# Mutational analysis of a nanobody against ribonuclease P protein

The target is the ribonuclease P protein component from Bacteria candidate phyla.

Target sequence: MLAKENRLKKKNDFARVMASGGMAGGPWLVLRFVKNQLEVSRAGFVCSKKTAKRAVDRNRIKRQLRESMRRVWLEMATGYDLVLIVRTPLMGQPFDEIQAALEKLLKKARLLKNNN

Starting nanobody, numbered sequentially along the chain: QVQLVESGGGSVQAGGSLRLSCAASGNTDIIDLMGWFRQGPGKEREGVASILLDNGTTYYTDSVKGRFTISQDNAKNTIYLQMNSLKPEDTAMYFCAGFDMGGLDDDDSEYDIYWGRGTQVTVSS

A model of the two together, with the target as the first chain:
Amino acid sequence: MLAKENRLKKKNDFARVMASGGMAGGPWLVLRFVKNQLEVSRAGFVCSKKTAKRAVDRNRIKRQLRESMRRVWLEMATGYDLVLIVRTPLMGQPFDEIQAALEKLLKKARLLKNNN
Amino acid sequence: QVQLVESGGGSVQAGGSLRLSCAASGNTDIIDLMGWFRQGPGKEREGVASILLDNGTTYYTDSVKGRFTISQDNAKNTIYLQMNSLKPEDTAMYFCAGFDMGGLDDDDSEYDIYWGRGTQVTVSS
Repeated sequence: MLAKENRLKKKNDFARVMASGGMAGGPWLVLRFVKNQLEVSRAGFVCSKKTAKRAVDRNRIKRQLRESMRRVWLEMATGYDLVLIVRTPLMGQPFDEIQAALEKLLKKARLLKNNN
Repeated sequence: QVQLVESGGGSVQAGGSLRLSCAASGNTDIIDLMGWFRQGPGKEREGVASILLDNGTTYYTDSVKGRFTISQDNAKNTIYLQMNSLKPEDTAMYFCAGFDMGGLDDDDSEYDIYWGRGTQVTVSS
């Protein structure tokens, strides 16, 4: 589970990321990101009711994304606020494929420390 | 159960102004944050401006600061984007979005997003 200090929870921070962030898109996920003034990065996860009508499904995909992010966390650039937005094709995919999609998106956004 | 309808797009000369409107209807009391996004030809969708509906706090992407102003009319469940000093690079489809941030009291960062259909803005040199 992603640590509490690495979670983006406040309305103001979400509003800032959505208004001013850079973007990387993929078929399964959209990533918004912006530099913050902190020593750490923070991540928030969005799954709309249009993408998944049932709350249990939305919560499950968010848990899978939080675990995927936790596994790559030490490889992540610091000092960024991130918002990950779930797209419909992500729903129901195996965890290993979800993790691969996240890692590919982070690399595309140049948010990995070793982003060769 | 939230519907967003944008209006006010059109064509203008560089240096001109437009005002976009986004009217929300349906179960609008669940929406905490609204904003404007845009997608130019051959580009990814980017944020433009956002406003927290409960306290009026606003945020802007750097390329529009000082030129664009987001505002709200709570009585009409409507937000606006006043776009001044328009440049050709502002040409894009502009989308309204509304965010249900109902998960703030639990440990997860949870949001639901509602999108409008978009309104075209074209700025000619």

All structures and outcomes come from computational prediction and scoring of the interface, and none has been confirmed by experiment.

## CDR2 and the surroundings of target residues 11–19

The first variant carries L52R in CDR2, where the binder's leucine rests against target K11, N12 and A15. The modelled interface deteriorates relative to the starting design. No reliable binding arrangement emerges, plausibly because a long, positive side chain fits poorly beside target K11.

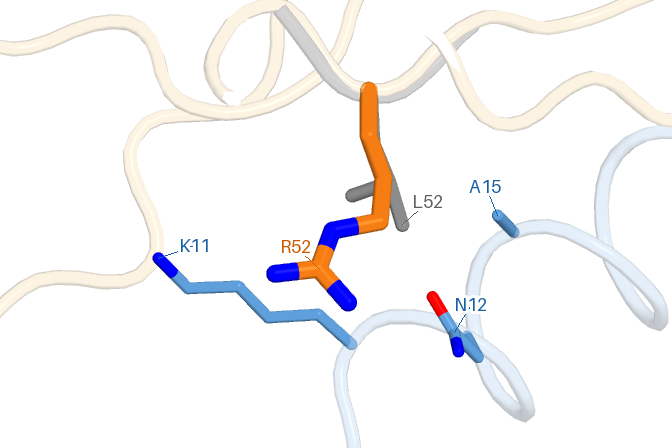
L52R is overlaid on the earlier pose, with the old side chain in gray, the new one in orange and target K11, N12 and A15 in blue. Here and below, any dashes link polar atoms that lie close in one sampled model; the text counts only contacts that most of the models share.

The next variant combines Y59R, F99P and D107I. Binder Y59 lies against target N12, A15 and R16 and hydrogen-bonds to the N12 backbone; in CDR3, F99 touches target M18 and D107 has no stable partner. The combination is predicted to be damaging, and the binder cannot be placed with confidence. Losing two aromatic rings may be responsible, but the individual effects cannot be separated.

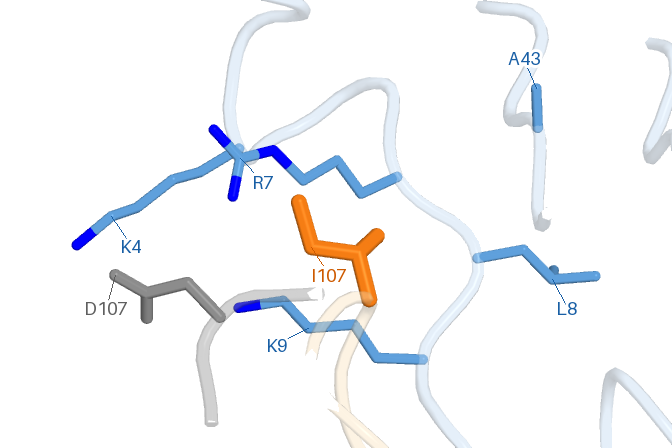
D107I is overlaid on the earlier pose near target K4, R7, L8 and K9.

L52V shortens the leucine that meets target K11, N12 and A15. The modelled interface improves greatly, and this variant becomes the incumbent, the design on which subsequent mutations are made. Valine keeps target K11 and N12 but releases A15, against which binder S50 now settles. Binder N55 gains a hydrogen bond to target N12 and framework F37 reaches target R32, while framework contacts with target A19 and S20 lapse. A compact side chain probably lets CDR2 sit more snugly on the helix.

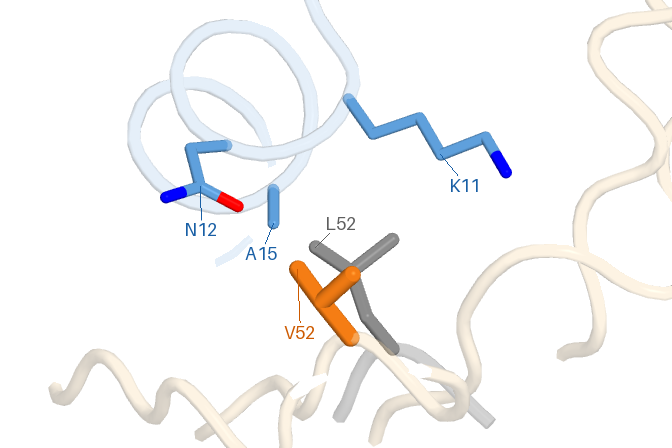
L52V is shown with target K11, N12 and A15.

V52N, M101Y and D112Q are introduced together. Binder V52 touches target K11 and N12, binder M101 touches target K11 and F14, and binder D112 lies against target S48 and K49, hydrogen-bonding to the latter's backbone. The variant is far inferior by the score. It yields no dependable pose, so contacts cannot show which mutation is at fault.

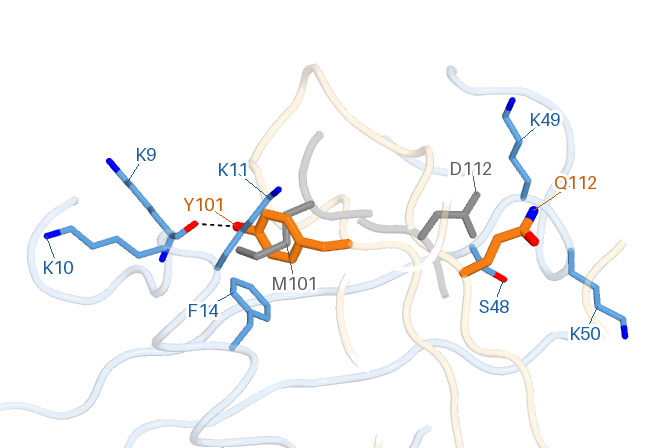
M101Y and D112Q are shown with target K11, F14, S48 and K49.

Another variant joins L33R in CDR1 with S50N and Y59V. Binder L33 contacts target F14 and A15, binder S50 touches target A15 and bonds to its backbone, and binder Y59 covers target N12, A15 and R16. The modelled interface deteriorates. The binder adopts a different pose, in which its R33 meets target A15 and A19, its N50 hydrogen-bonds to target S20 and the A19 backbone, and its V59 only grazes target S20. Together, the mutations appear to shift these contacts toward the end of the helix.

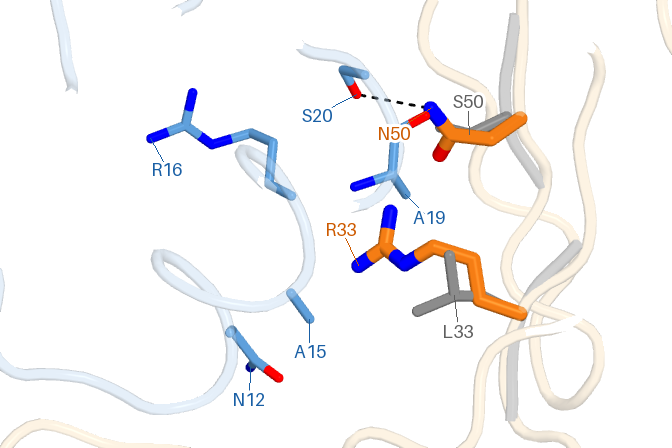
L33R and S50N are shown near target A15, A19 and S20, with the old binder overlaid on the new pose.

Y59L alone replaces the tyrosine that spans target N12, A15 and R16 and bonds to the N12 backbone. It is predicted to be severely damaging, leaving the binder's placement uncertain. Leucine has neither the flat ring nor the hydroxyl, which suggests that hydrophobicity alone is insufficient here.

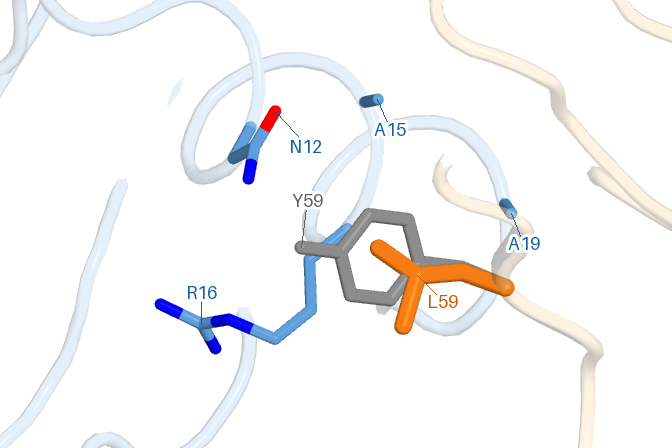
Y59L is overlaid on the earlier pose beside target N12, A15 and R16.

L33E puts a carboxylate where the binder's leucine contacts target F14 and A15. The modelled interface deteriorates sharply, and no convincing pose is found. Although the target is rich in basic residues, this patch is nonpolar, and burying a charge against it is probably costly.

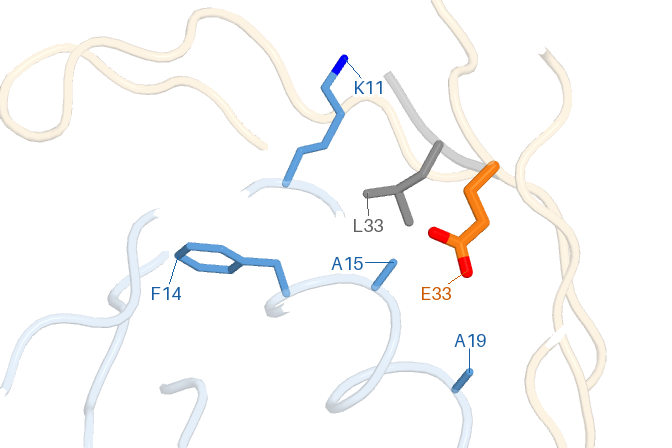
L33E is shown with target K11, F14, A15 and A19.

## CDR3 between the helix and target residues 45–49

I113L rearranges the branching of a CDR3 side chain that touches target V46 and I85. The variant is inferior by the score. Leucine holds no persistent contact, suggesting that a side chain branched at the β-carbon fits this surface better.

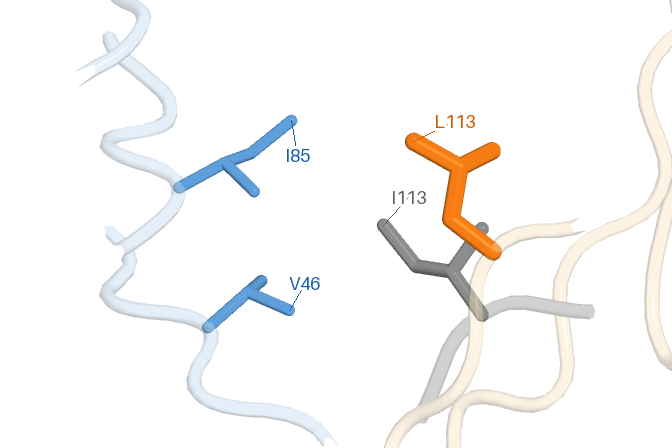
I113L is shown with target V46 and I85.

Y111M replaces a tyrosine that rests on target F14 and V46 and hydrogen-bonds to the backbone of target L8. The mutation is predicted to be highly damaging. Methionine retains both nonpolar contacts but lacks the hydrogen bond. Elsewhere, binder L33, R45 and S50 lose contacts with target F14, R32 and A15, respectively, while binder T61 gains target S20. The rigid ring and its hydroxyl may therefore help to position the whole binder.

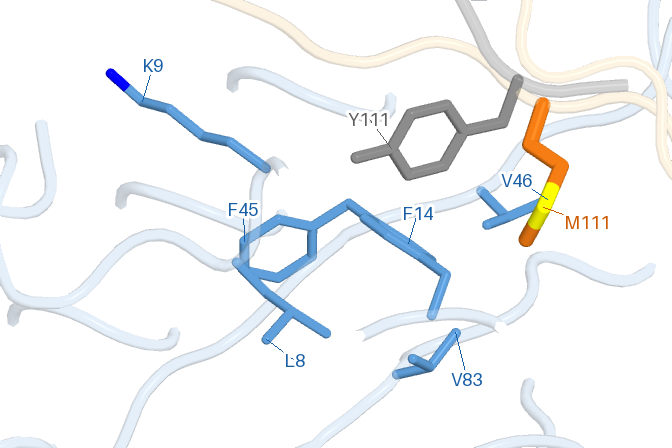
Y111M is shown with target L8, F14, F45 and V46.

F99Y adds a hydroxyl to the binder ring that contacts target F14 and M18. By the score, the result falls far below the incumbent. Tyrosine keeps only M18, and binder L33, D112 and I113 lose interactions with target F14, K49 and V46, respectively, although binder E110 gains contacts with target K49 and R58. The likely difficulty is accommodating an extra polar group in a close-fitting hydrophobic site.

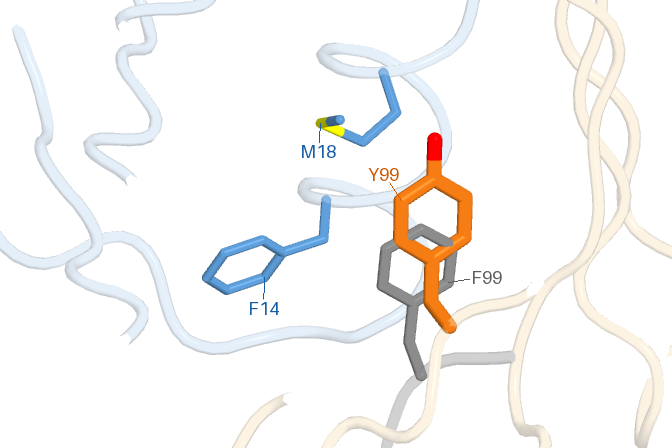
F99Y is shown with target F14 and M18.

D112Q, now on its own, alters the aspartate that adjoins target S48 and K49 and bonds to the K49 backbone. The modelled interface deteriorates. Glutamine still touches K49 but loses S48 and the hydrogen bond, so a longer, neutral side chain seems less suited to this basic loop.

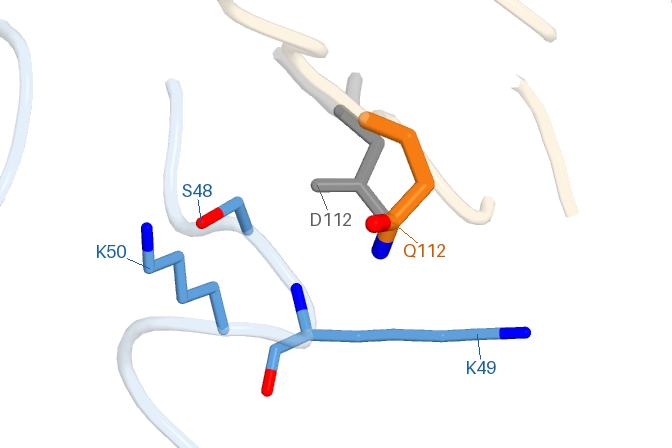
D112Q is shown with target S48, K49 and K50.

D107W enlarges a binder residue that only brushes target M1, R7 and R66. This variant scores as inferior. Tryptophan lies against those residues and adds a backbone hydrogen bond with R66, but framework F37 and R45 both lose target R32. The local gain may come at the expense of the fit elsewhere.

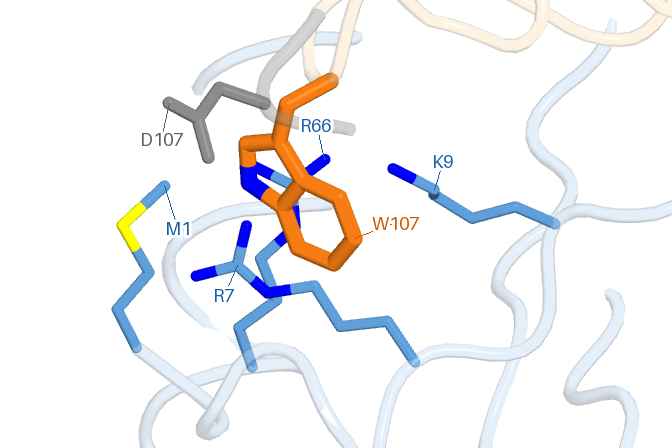
D107W is shown with target M1, R7, K9 and R66.

D112S shortens the aspartate beside target S48 and K49. A large deterioration of the modelled interface follows. Serine scarcely reaches either residue; the framework loses target R32 and binder S50 loses its packing against target A15, while binder T61 gains a backbone bond to target A19. Taken with D112Q, this suggests that both the reach and the charge of aspartate matter.

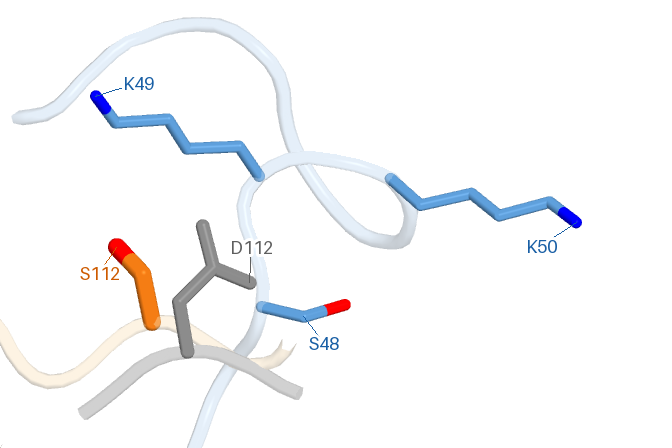
D112S is shown with target S48, K49 and K50.

D32Q, D112Q and I113H are then combined. Binder D32 forms a salt bridge with target K11, binder D112 holds target S48 and K49, and binder I113 touches target V46 and I85. The set is predicted to be very damaging and gives no trustworthy pose. D112Q is unfavorable alone, and removing a further negative charge and an aliphatic contact plausibly compounds the loss.

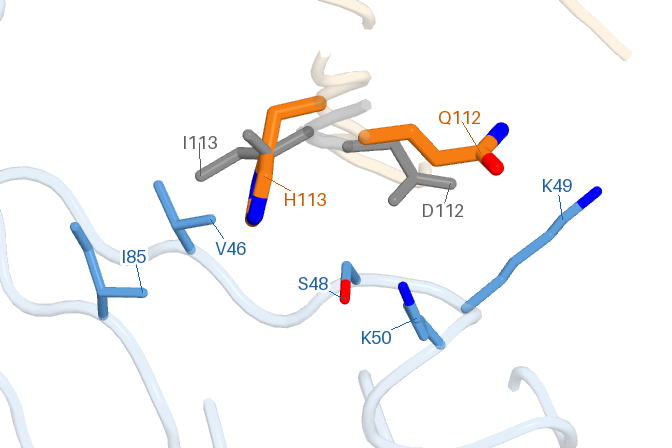
I113H and D112Q are shown with target V46, S48, K49 and I85.

## CDR3 at target F45 and the helix bearing R58–R66

E110M replaces a binder glutamate that forms salt bridges with target R58 and K62. The variant is far superior by the score and becomes the incumbent. Methionine lies against target F45 and K62. Binder Y111 gains a backbone-to-backbone hydrogen bond with target C47 while releasing target V46, and the contact with target S48 passes from binder D112 to I113. A flexible hydrophobic chain apparently exploits nonpolar surface beneath the target's charges and draws CDR3 alongside the strand.

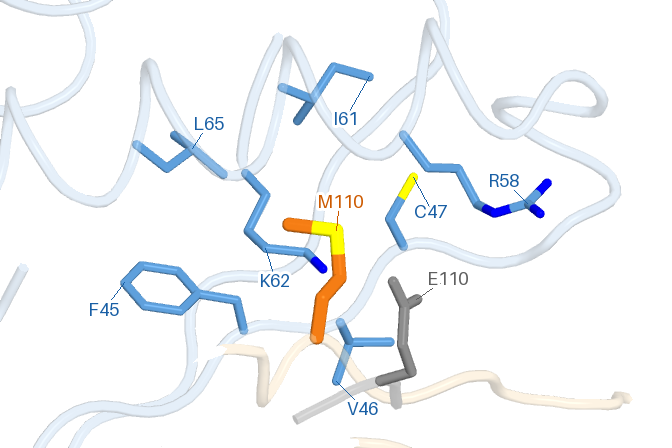
E110M is shown near target F45, C47, R58 and K62, with the old binder overlaid on the new pose.

S109D changes a binder serine that makes only glancing contact with target F45. It is predicted to be tolerated, with essentially no change, and the incumbent stands. Aspartate rests on F45, pairs with its backbone and forms a salt bridge with target R66. Binder D108 loses its own bridge to R66, however, so the exchange may cancel the benefit.

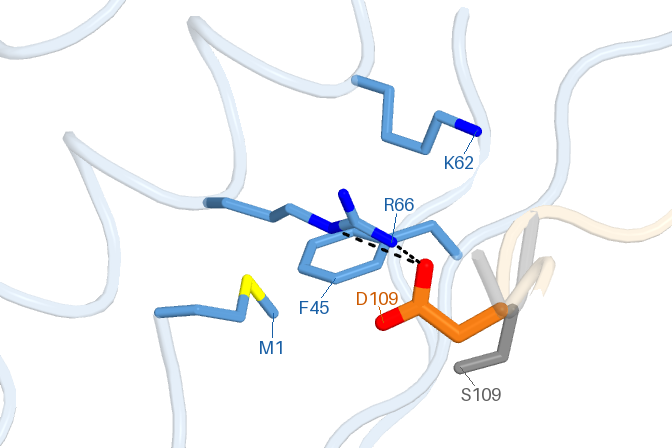
S109D is shown with target M1, F45, K62 and R66.

S109D returns alongside L33V and I113V. In the incumbent, binder S109 skims target F45, binder L33 touches target F14 and A15, and binder I113 touches target V46 and S48. The modelled interface improves, and all three mutations enter the incumbent. Both valines preserve their predecessors' contacts, and binder D109 again pairs with target F45 and takes target R66 from binder D108. Binder D105 gains a backbone hydrogen bond with target K9, binder M110 reaches target R58, and binder D112 forms a salt bridge with target K49. Since S109D alone is neutral, the smaller valines may permit closer seating, but neither can be credited individually.

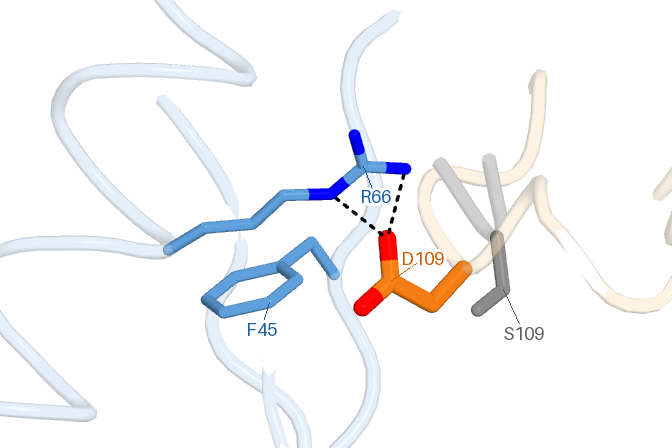
S109D is shown with target F45 and R66.

N55F, D109W and Y111R are made together. Binder N55 hydrogen-bonds to target N12, binder D109 engages target F45 and R66, and binder Y111 touches target F14 and bonds to the backbones of target L8, F45 and C47. The variant is greatly inferior by the score, and its pose is unresolved. Loss of the tyrosine is a plausible contributor, given Y111M, as is a more positive loop facing a basic surface.

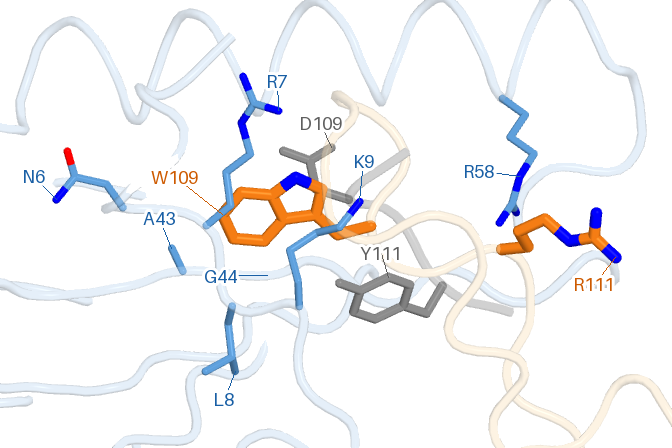
D109W and Y111R are overlaid on the earlier pose near target R7, L8, K9, G44 and R58.

## Requirements of the interface

The best design overall carries L33V, L52V, S109D, E110M and I113V. Its interface is confidently predicted and far superior by the score to that of the starting nanobody.

Final sequence: QVQLVESGGGSVQAGGSLRLSCAASGNTDIIDVMGWFRQGPGKEREGVASIVLDNGTTYYTDSVKGRFTISQDNAKNTIYLQMNSLKPEDTAMYFCAGFDMGGLDDDDDMYDVYWGRGTQVTVSS

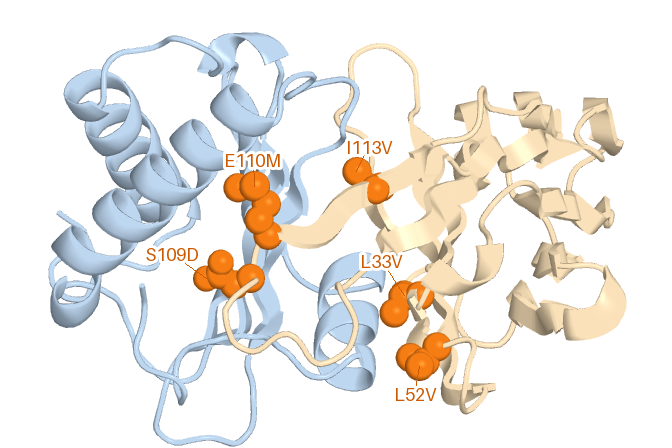
The final complex is shown with the target in pale blue, the binder in pale orange and the side chains that differ from the start as orange spheres.

Along the target helix bearing K11, F14 and M18, the predictions favor compact nonpolar residues at binder positions 33 and 52, tyrosine at 59 and phenylalanine at 99. Polar contacts surround these: binder D32 and D54 pair with target K11, and binder S50 and N55 supply hydrogen bonds to the helix.

Along the target strand F45–C47, they favor a CDR3 that pairs through its backbone, with a flexible hydrophobic residue at 110, tyrosine at 111, aspartate at 112 and a β-branched residue at 113. Binder D108 and D109 complement target K62 and R66, although D109 alone brings no predicted gain.

The predictions argue against charge at binder positions 33 and 52, a hydroxyl at 99, tryptophan at 107, and replacement of Y59, Y111 or D112. Despite the target's basic character, they favor acidic residues only at particular sites, and at binder position 110 they prefer hydrophobic contact to salt bridges.